Target, a single-stranded DNA-binding protein from Mortierellaceae: MVIIYLCHQPAIGSVRTLINKAIIVGRVGQDAETSQVGDRTVVHFSVATSETRKDDQDNLIQTTHWHRIVSWDQKRNPFLADRVHKGDLVYVEGPVHYKSYTGKDGTEKHLTEIVLKTFQSLSPKEHSKE

Starting design, an 83-residue minibinder: GFFYNADEGFYFEIDENGNAYFEFVDGGDYNYDSEAARELLLSLLRLARESEDPEMRRALLAAARRQYRRILRALEEEEEEQQ

Predicted structure:
């Protein structure tokens, strides 16, 4: 299930806080990965959500959407890297960021990601019954 | 359950079956944020009500019960500190 909040800042002379918050409940696609950017670590993982629709011929079409989740929080990152595993059911929440960069081949690359602010594990692993 | 160090920005609990549950709640800092914690509880309950999948609904309700207990524990700790 995906819930996305989008709000445009009013064009009129009042000042309002803009809202950028995505909420996704889905399954982790691969174990959380740690990367280095300068002196900082970043932890990232993907979360899958699925939708079913009918095409023009009444065939059921399942579409899977992959959401890239990133965390820049140096204190929380070791726990995310240790605890977030493929197949986990998770609740994730945070702002959507759109980035572009130039790849090594000179082409422009685009990323859409959710910067992790709130996390809840929904299917924690048993660790004492195996 | 276990109560992980809150100044590192997450909490966890181990249930009777040894399952570990953890979460962190956004406040932009590493301290417990009671407003964000209550917002998460409400979001879990709303998503559970709206879910058409019984398995997902049960998981969301279980997470809501854990979140509710964390909120109650935090309030009990505040009361103890004031006395």
């Amino acid at each position: 299930m995906v819930i996305i909040y989008l709000c445009h800042q009013p064009a009129i002379g009042s000042v309002r806080t803009l809202i950028n918050k995505a909420i996704i409940v889905g399954r982790v696609g691969q174990d959380a990965e740690t990367s280095q950017v300068g002196d900082r670590t970043v932890v990232h993982f993907s979360v899958a959500t699925s939708e079913t629709r009918k095409d023009d011929q009444d065939n059921l079409i399942q579409t899977t959407h992959w959401h890239r989740i990133v965390s820049w929080d140096q204190k929380r990152n070791p726990f995310l890297a240790d605890r977030v595993h493929k197949g986990d059911l998770v609740y994730v929440e945070g702002p959507v960021h759109y980035k572009s960069y130039t790849g090594k081949d000179g082409t422009e690359k685009h990323l859409t990601e959710i910067v992790l602010k709130t996390f809840q594990s929904l299917s924690p692993k048993e660790h004492s019954k195996e | 359950g276990f109560f992980y160090n809150a100044d590192e920005g997450f909490y966890f609990e181990i249930d009777e079956n040894g399952n570990a549950y953890f979460e962190f709640v956004d406040g932009g800092d590493y301290n417990y944020d009671s407003e964000a914690a209550r917002e998460l509880l409400l979001s879990l309950l709303r998503l559970a009500r709206e879910s058409e999948d019984p398995e997902m609904r049960r998981a969301l309700l279980a997470a809501a019960r854990r979140q509710y207990r964390r909120i109650l524990r935090a309030l009990e700790e505040e009361e103890e500190e004031q006395q």

The site centred on target residues Lys117 to Ser121, a strand that paired with the binder's third strand. Target Arg76, Phe79, Leu80 and Arg83 formed a helical surface beside it, while Tyr91 and Leu122 met the binder's first and second helices, respectively. All structures and outcomes below were computed, not measured. Each variant was made from, and compared with, the best design so far.

## L40Y+A59V

In the binder, Leu40 packed against target Tyr91 and Thr118, and Ala59 grazed Leu89 and Leu122. The variant ranked lower. Tyr40 exchanged target Thr118 for Gln120, and Val59 reached Leu122, but binder Phe10, Leu60 and Arg66 lost contacts. The added bulk may have unsettled the helices.

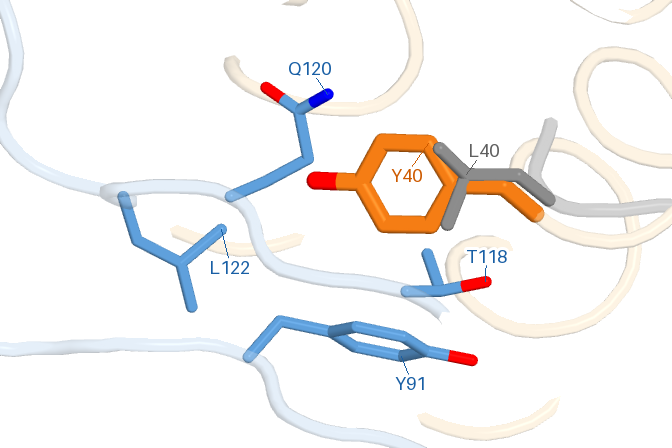
L40Y near target Tyr91, Thr118, Gln120 and Leu122, with the old side chain gray, the new one orange and target residues blue. The close-ups each come from a single predicted structure, whose polar contacts are dashed; the text follows the consensus of the predictions, so the two can differ.

## F10L+R46F

Binder Phe10 rested on target Phe79, while Arg46 only brushed Tyr5. The modelled interface deteriorated. Neither replacement held a steady contact, and the pose shifted, breaking binder Phe22's backbone pairing with target Ser121. Losing an aromatic partner for Phe79 may have contributed.

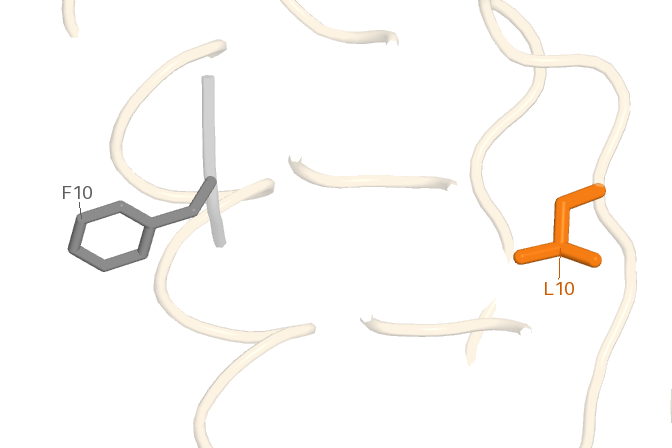
F10L, with the old binder overlaid on the new pose and no target residue near enough to draw.

## E39R+S43T

On the binder's first helix, Glu39 grazed target Lys21, and Ser43 packed against and hydrogen-bonded to Tyr91. The pair was predicted to be beneficial and was carried forward. Thr43 kept the packing without the hydrogen bond, and binder Phe22 gained contact with target Leu80. Threonine's methyl group may suit the tyrosine ring, but Arg39 sat near the like-charged Lys21, and neither substitution was tested alone.

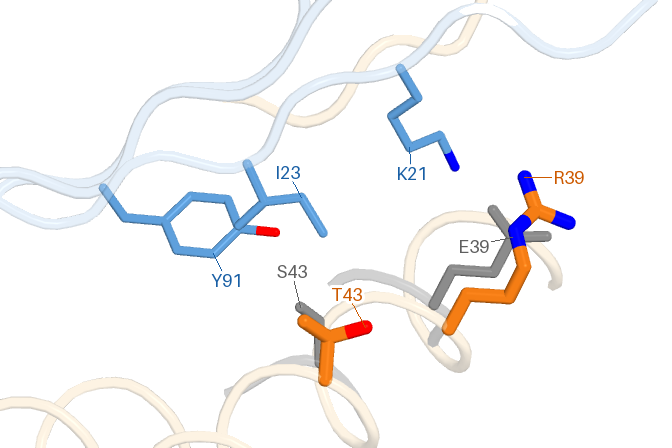
S43T and E39R near target Lys21, Ile23 and Tyr91.

## F24P+Y30G

Binder Phe24 lay among target Arg76, Leu80 and Leu116 to Phe119, pairing with the Phe119 backbone. Tyr30, in a binder loop, touched target Asp73, Lys75 and Arg76. The variant came out behind in the prediction. Both positions lost steady contact and the pose shifted, plausibly because proline cannot donate a backbone hydrogen bond and glycine has no side chain to pack.

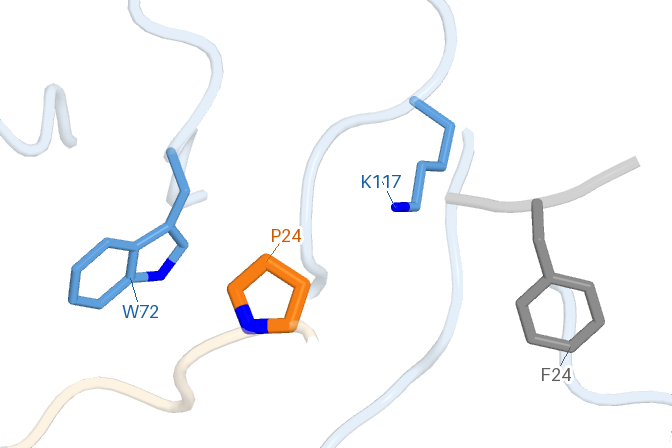
F24P near target Trp72 and Lys117, with the old binder overlaid on the new pose.

## F24M+L60A

This variant replaced Phe24 in its largely hydrophobic pocket, along with second-helix Leu60, which packed against target Leu122. It was predicted to diminish binding sharply. Met24 retained the backbone pairing but lost target Lys117 and Thr118, and Ala60 made no steady contact. Reduced nonpolar packing at either position could have been responsible.

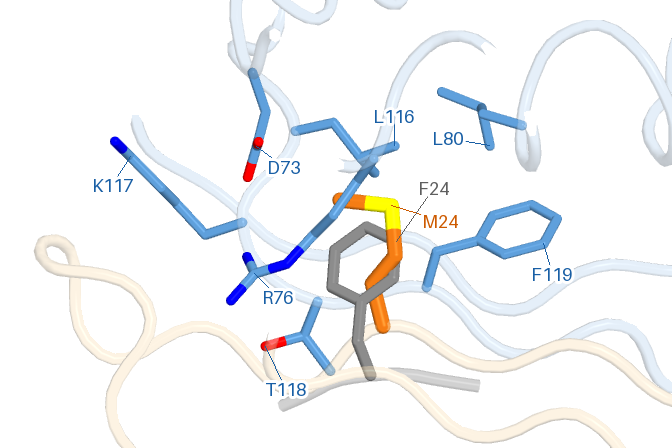
F24M near target Arg76, Leu80, Leu116 and Phe119.

## D26E+Q67R

Binder loop residue Asp26 packed against target Lys117 and bonded through its backbone to Lys117 and Thr118. Gln67 hydrogen-bonded to target Gln120. The pair was predicted to be neutral and was not kept. Glu26 preserved the backbone bonds, which need no particular side chain, though it approached the like-charged target Glu93. Arg67 only grazed Gln120.

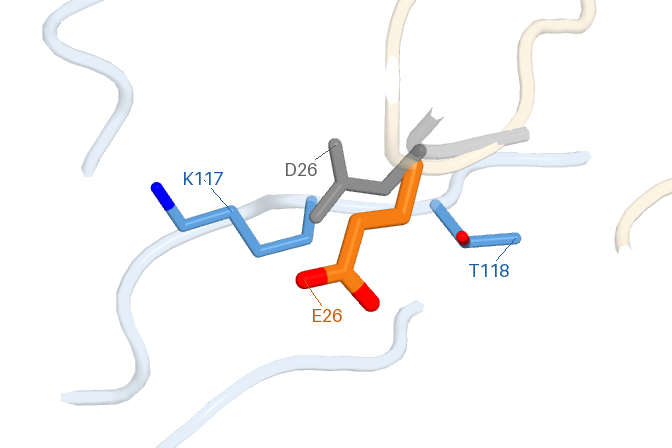
D26E near target Lys117 and Thr118.

## F12Y+E23K

On neighbouring binder strands, Phe12 packed against target Arg83, and Glu23 packed against and hydrogen-bonded to Gln120. The variant ranked lower. The pose shifted, leaving neither replacement in steady contact. Lysine cannot accept hydrogen bonds as a carboxylate does, although the hydroxyl added at position 12 may also have mattered.

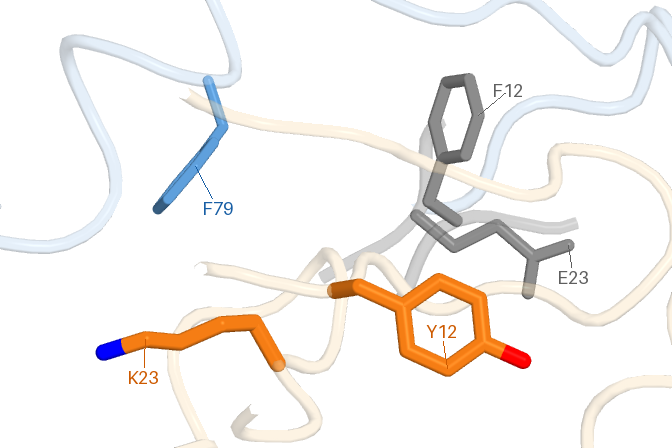
E23K and F12Y with target Phe79, the old binder overlaid on the new pose.

## L44F

Leu44, on the binder's first helix, packed against target Tyr91. Predicted binding was essentially unchanged, and leucine stayed. Phe44 also reached target Gln120, but binder Leu40 lost that contact, suggesting that the ring redistributed the packing more than it added to it.

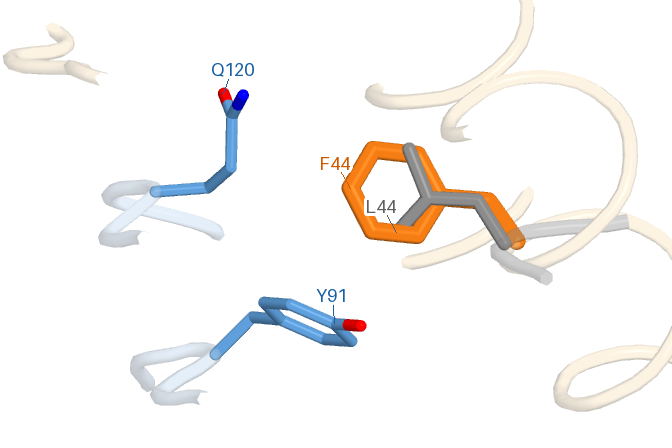
L44F near target Tyr91 and Gln120.

## E23D

Glu23, on the binder's pairing strand, packed against and hydrogen-bonded to target Gln120. Shortening it was predicted to boost binding greatly, and this became the best design so far. Asp23 still packed against Gln120 but now hydrogen-bonded to the target's Ser121 backbone. The shorter side chain probably placed its carboxylate well for that bond, outweighing the loss of binder Phe22's backbone pairing with Ser121 and binder Gln67's bond to Gln120.

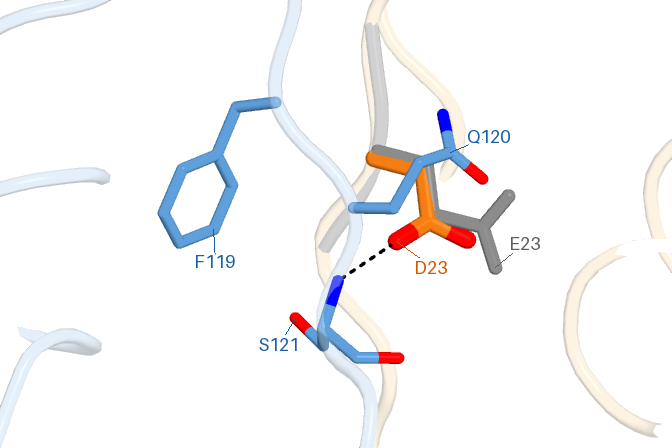
E23D near target Phe119, Gln120 and Ser121.

## M56L

Met56, on the binder's second helix, rested on target Val25. The substitution was predicted to be neutral and was not retained. Leu56 merely brushed target Val25 and Leu89, suggesting that close packing here contributed little.

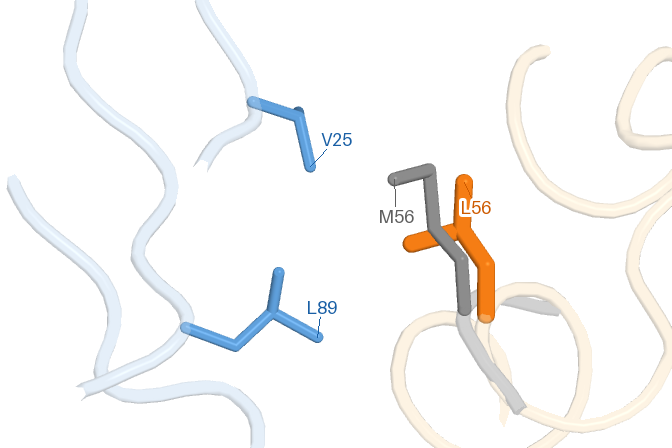
M56L near target Val25 and Leu89.

## A20E+F24I

Binder Ala20 grazed target Arg83, Pro124 and Lys125, while Phe24 filled the pocket between the target's helix and strand. The pair was predicted to be deleterious. Glu20 packed against Lys125, but Ile24 kept only Arg76 and Phe119, and binder Asp26 lost target Lys117. The smaller, branched isoleucine probably filled the pocket poorly.

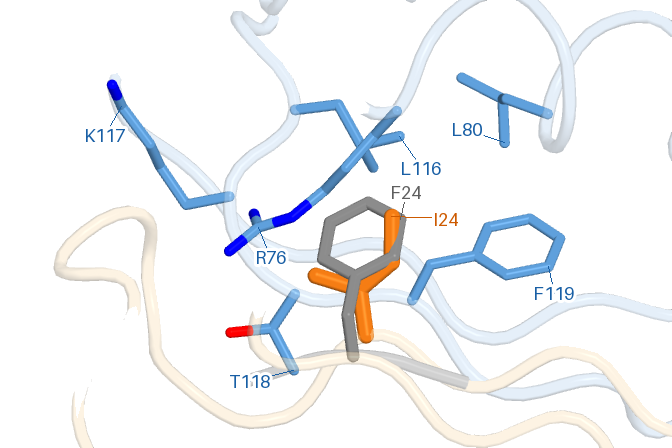
F24I near target Arg76, Leu80, Leu116 and Phe119.

## D29I+L44F

Asp29, in a binder loop, had no steady target contact, and Leu44 touched target Tyr91. The variant ranked far lower. Ile29 made no steady contact either, Phe44 again reached target Gln120, and binder Tyr30 lost its hydrogen bond to target Asp73. Because L44F alone had been neutral on an earlier design, a loop disturbed by isoleucine was the likelier, though unproven, cause.

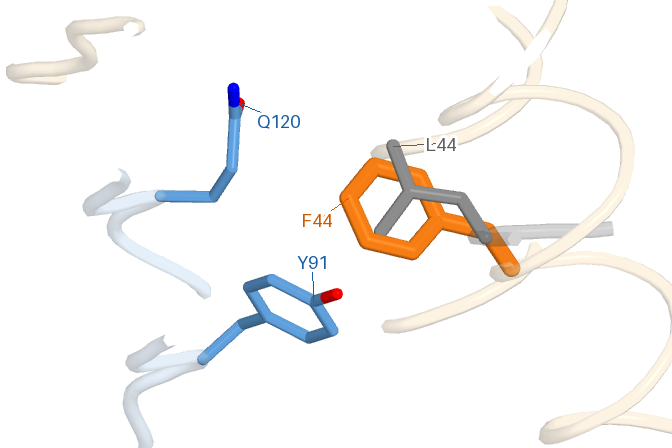
L44F near target Tyr91 and Gln120.

## A20E+E80R

Binder Ala20 lightly touched target Arg83, Pro124 and Lys125, whereas binder Glu80 had no steady partner. The variant came out level in the prediction and was set aside. Glu20 paired with the target's Lys125 backbone and hydrogen-bonded to His127, perhaps offset by binder Tyr21 losing target Pro124. Arg80 stayed off the interface. This result pointed to F24I as the liability in A20E+F24I.

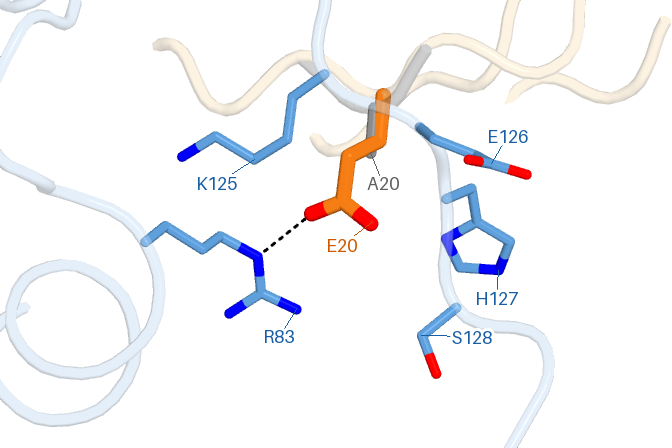
A20E near target Arg83, Lys125, Glu126 and His127.

## D26E+L72A

Binder Asp26 held target Lys117 and Thr118 mainly through its backbone, and Leu72 made no steady target contact. The modelled interface neither improved nor deteriorated, and neither substitution was kept. Glu26 again preserved those contacts and Ala72 gained none, consistent with tolerance of either acid at position 26.

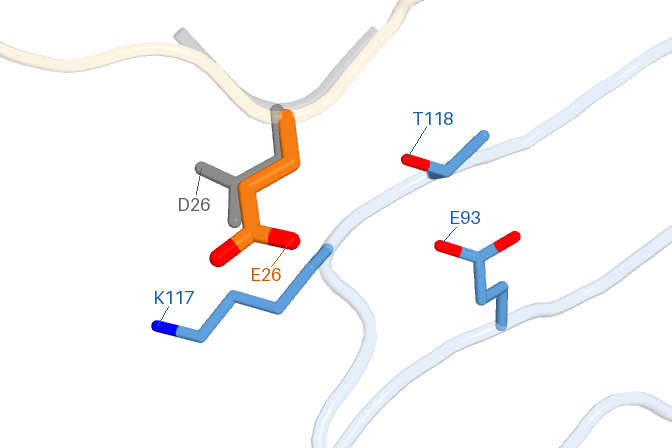
D26E near target Glu93, Lys117 and Thr118.

## F10L+L44F

Binder Phe10 and Leu44 packed against target Phe79 and Tyr91, respectively. The variant came out behind in the prediction. Leu10 touched target Arg76 and Phe79, and Phe44 added Gln120, while binder Gly9 lost its backbone bond to Arg76. Both variants carrying F10L ranked lower, hinting at a preference for the ring, though it was never changed alone.

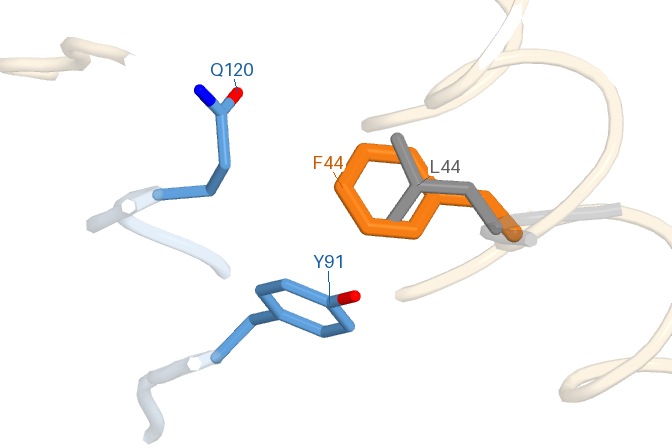
L44F near target Tyr91 and Gln120.

## L40P+R70E

Binder Leu40 packed against target Tyr91, Thr118 and Gln120, and Arg70 grazed Gln120. The pair was predicted to be strongly deleterious. No reliable pose emerged, so new contacts could not be assigned. Proline may have distorted the first helix as well as removing leucine's packing.

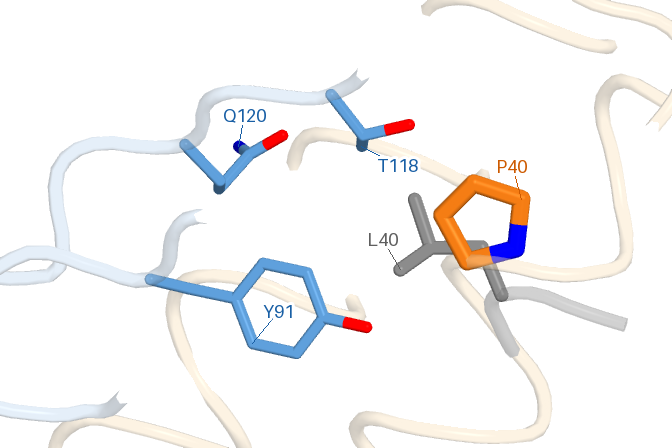
L40P with target Tyr91, Thr118 and Gln120.

## Y21M+F24E

On the binder's pairing strand, Tyr21 lay against target Ser121 and Pro124, and Phe24 occupied the pocket by Leu80 and Phe119. The modelled interface deteriorated severely. The binder adopted a different pose, with neither replacement in steady contact. Burying a charge in that pocket would probably be costly, although losing the Tyr21 ring may have contributed.

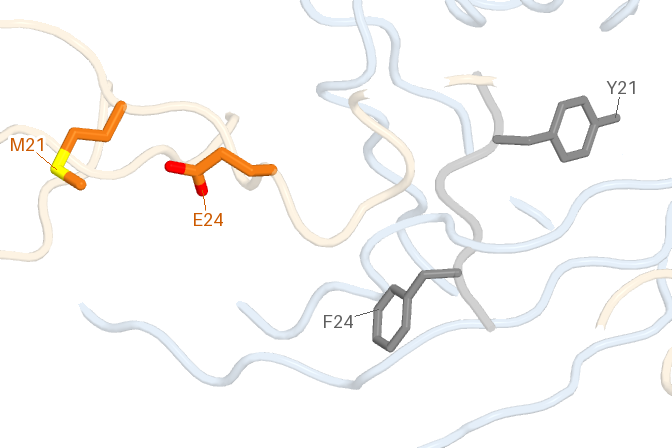
F24E and Y21M, with the old binder overlaid on the new pose and no target residue near enough to draw.

## F22E

Binder Phe22 packed against target Phe79, Leu80, Arg83 and Phe119, with a backbone hydrogen bond to Ser121. The substitution ranked far lower. Glu22 only skimmed Phe79, the pose shifted, and binder Tyr21 lost its packing. Despite the nearby Arg83, this patch appeared to need a nonpolar ring more than a complementary charge.

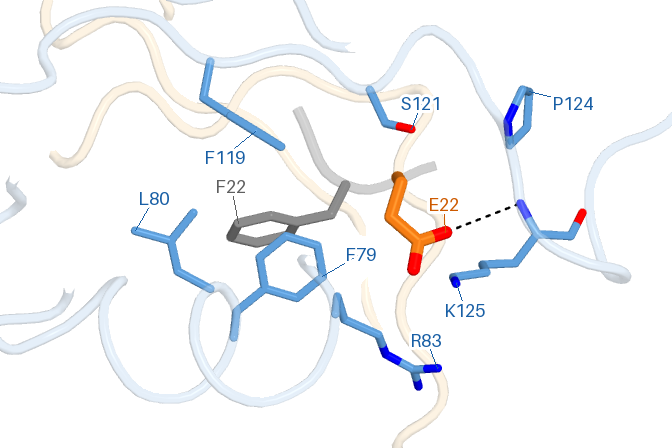
F22E near target Phe79, Leu80, Arg83 and Phe119.

## Final design and site preferences

The best design overall carried E23D+E39R+S43T. It ranked far higher than the start, and its interface was predicted with confidence.

Final sequence: GFFYNADEGFYFEIDENGNAYFDFVDGGDYNYDSEAARRLLLTLLRLARESEDPEMRRALLAAARRQYRRILRALEEEEEEQQ

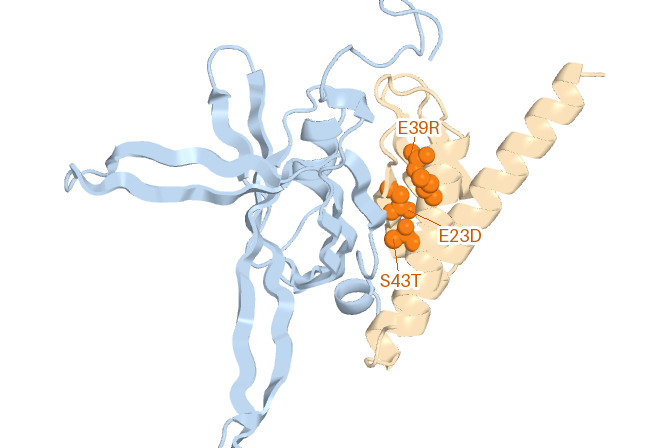
The final complex, with the target pale blue, the binder pale orange and side chains that differ from the start as orange spheres.

The predictions favored a binder strand paired with target Lys117 to Ser121, presenting phenylalanines at binder positions 22 and 24 to target Phe79, Leu80, Leu116 and Phe119. Between them, a short aspartate at 23 reached the target's Ser121 backbone and gave the clearest predicted gain.

Around this core, the evidence came mostly from paired substitutions. It favored aromatics at binder positions 10, 21 and 30, leucines at 40 and 60 against target Tyr91 and Leu122, and Thr43 together with Arg39. Binder positions 20, 26 and 56 tolerated the substitutions tried without a predicted gain, as did 44 when changed alone.

The predictions disfavored glutamate at binder position 22 and every variant that replaced Phe24. Lysine at 23, isoleucine at 29 and proline or tyrosine at 40 also appeared only in lower-ranking variants and are best avoided, although their individual effects were not isolated.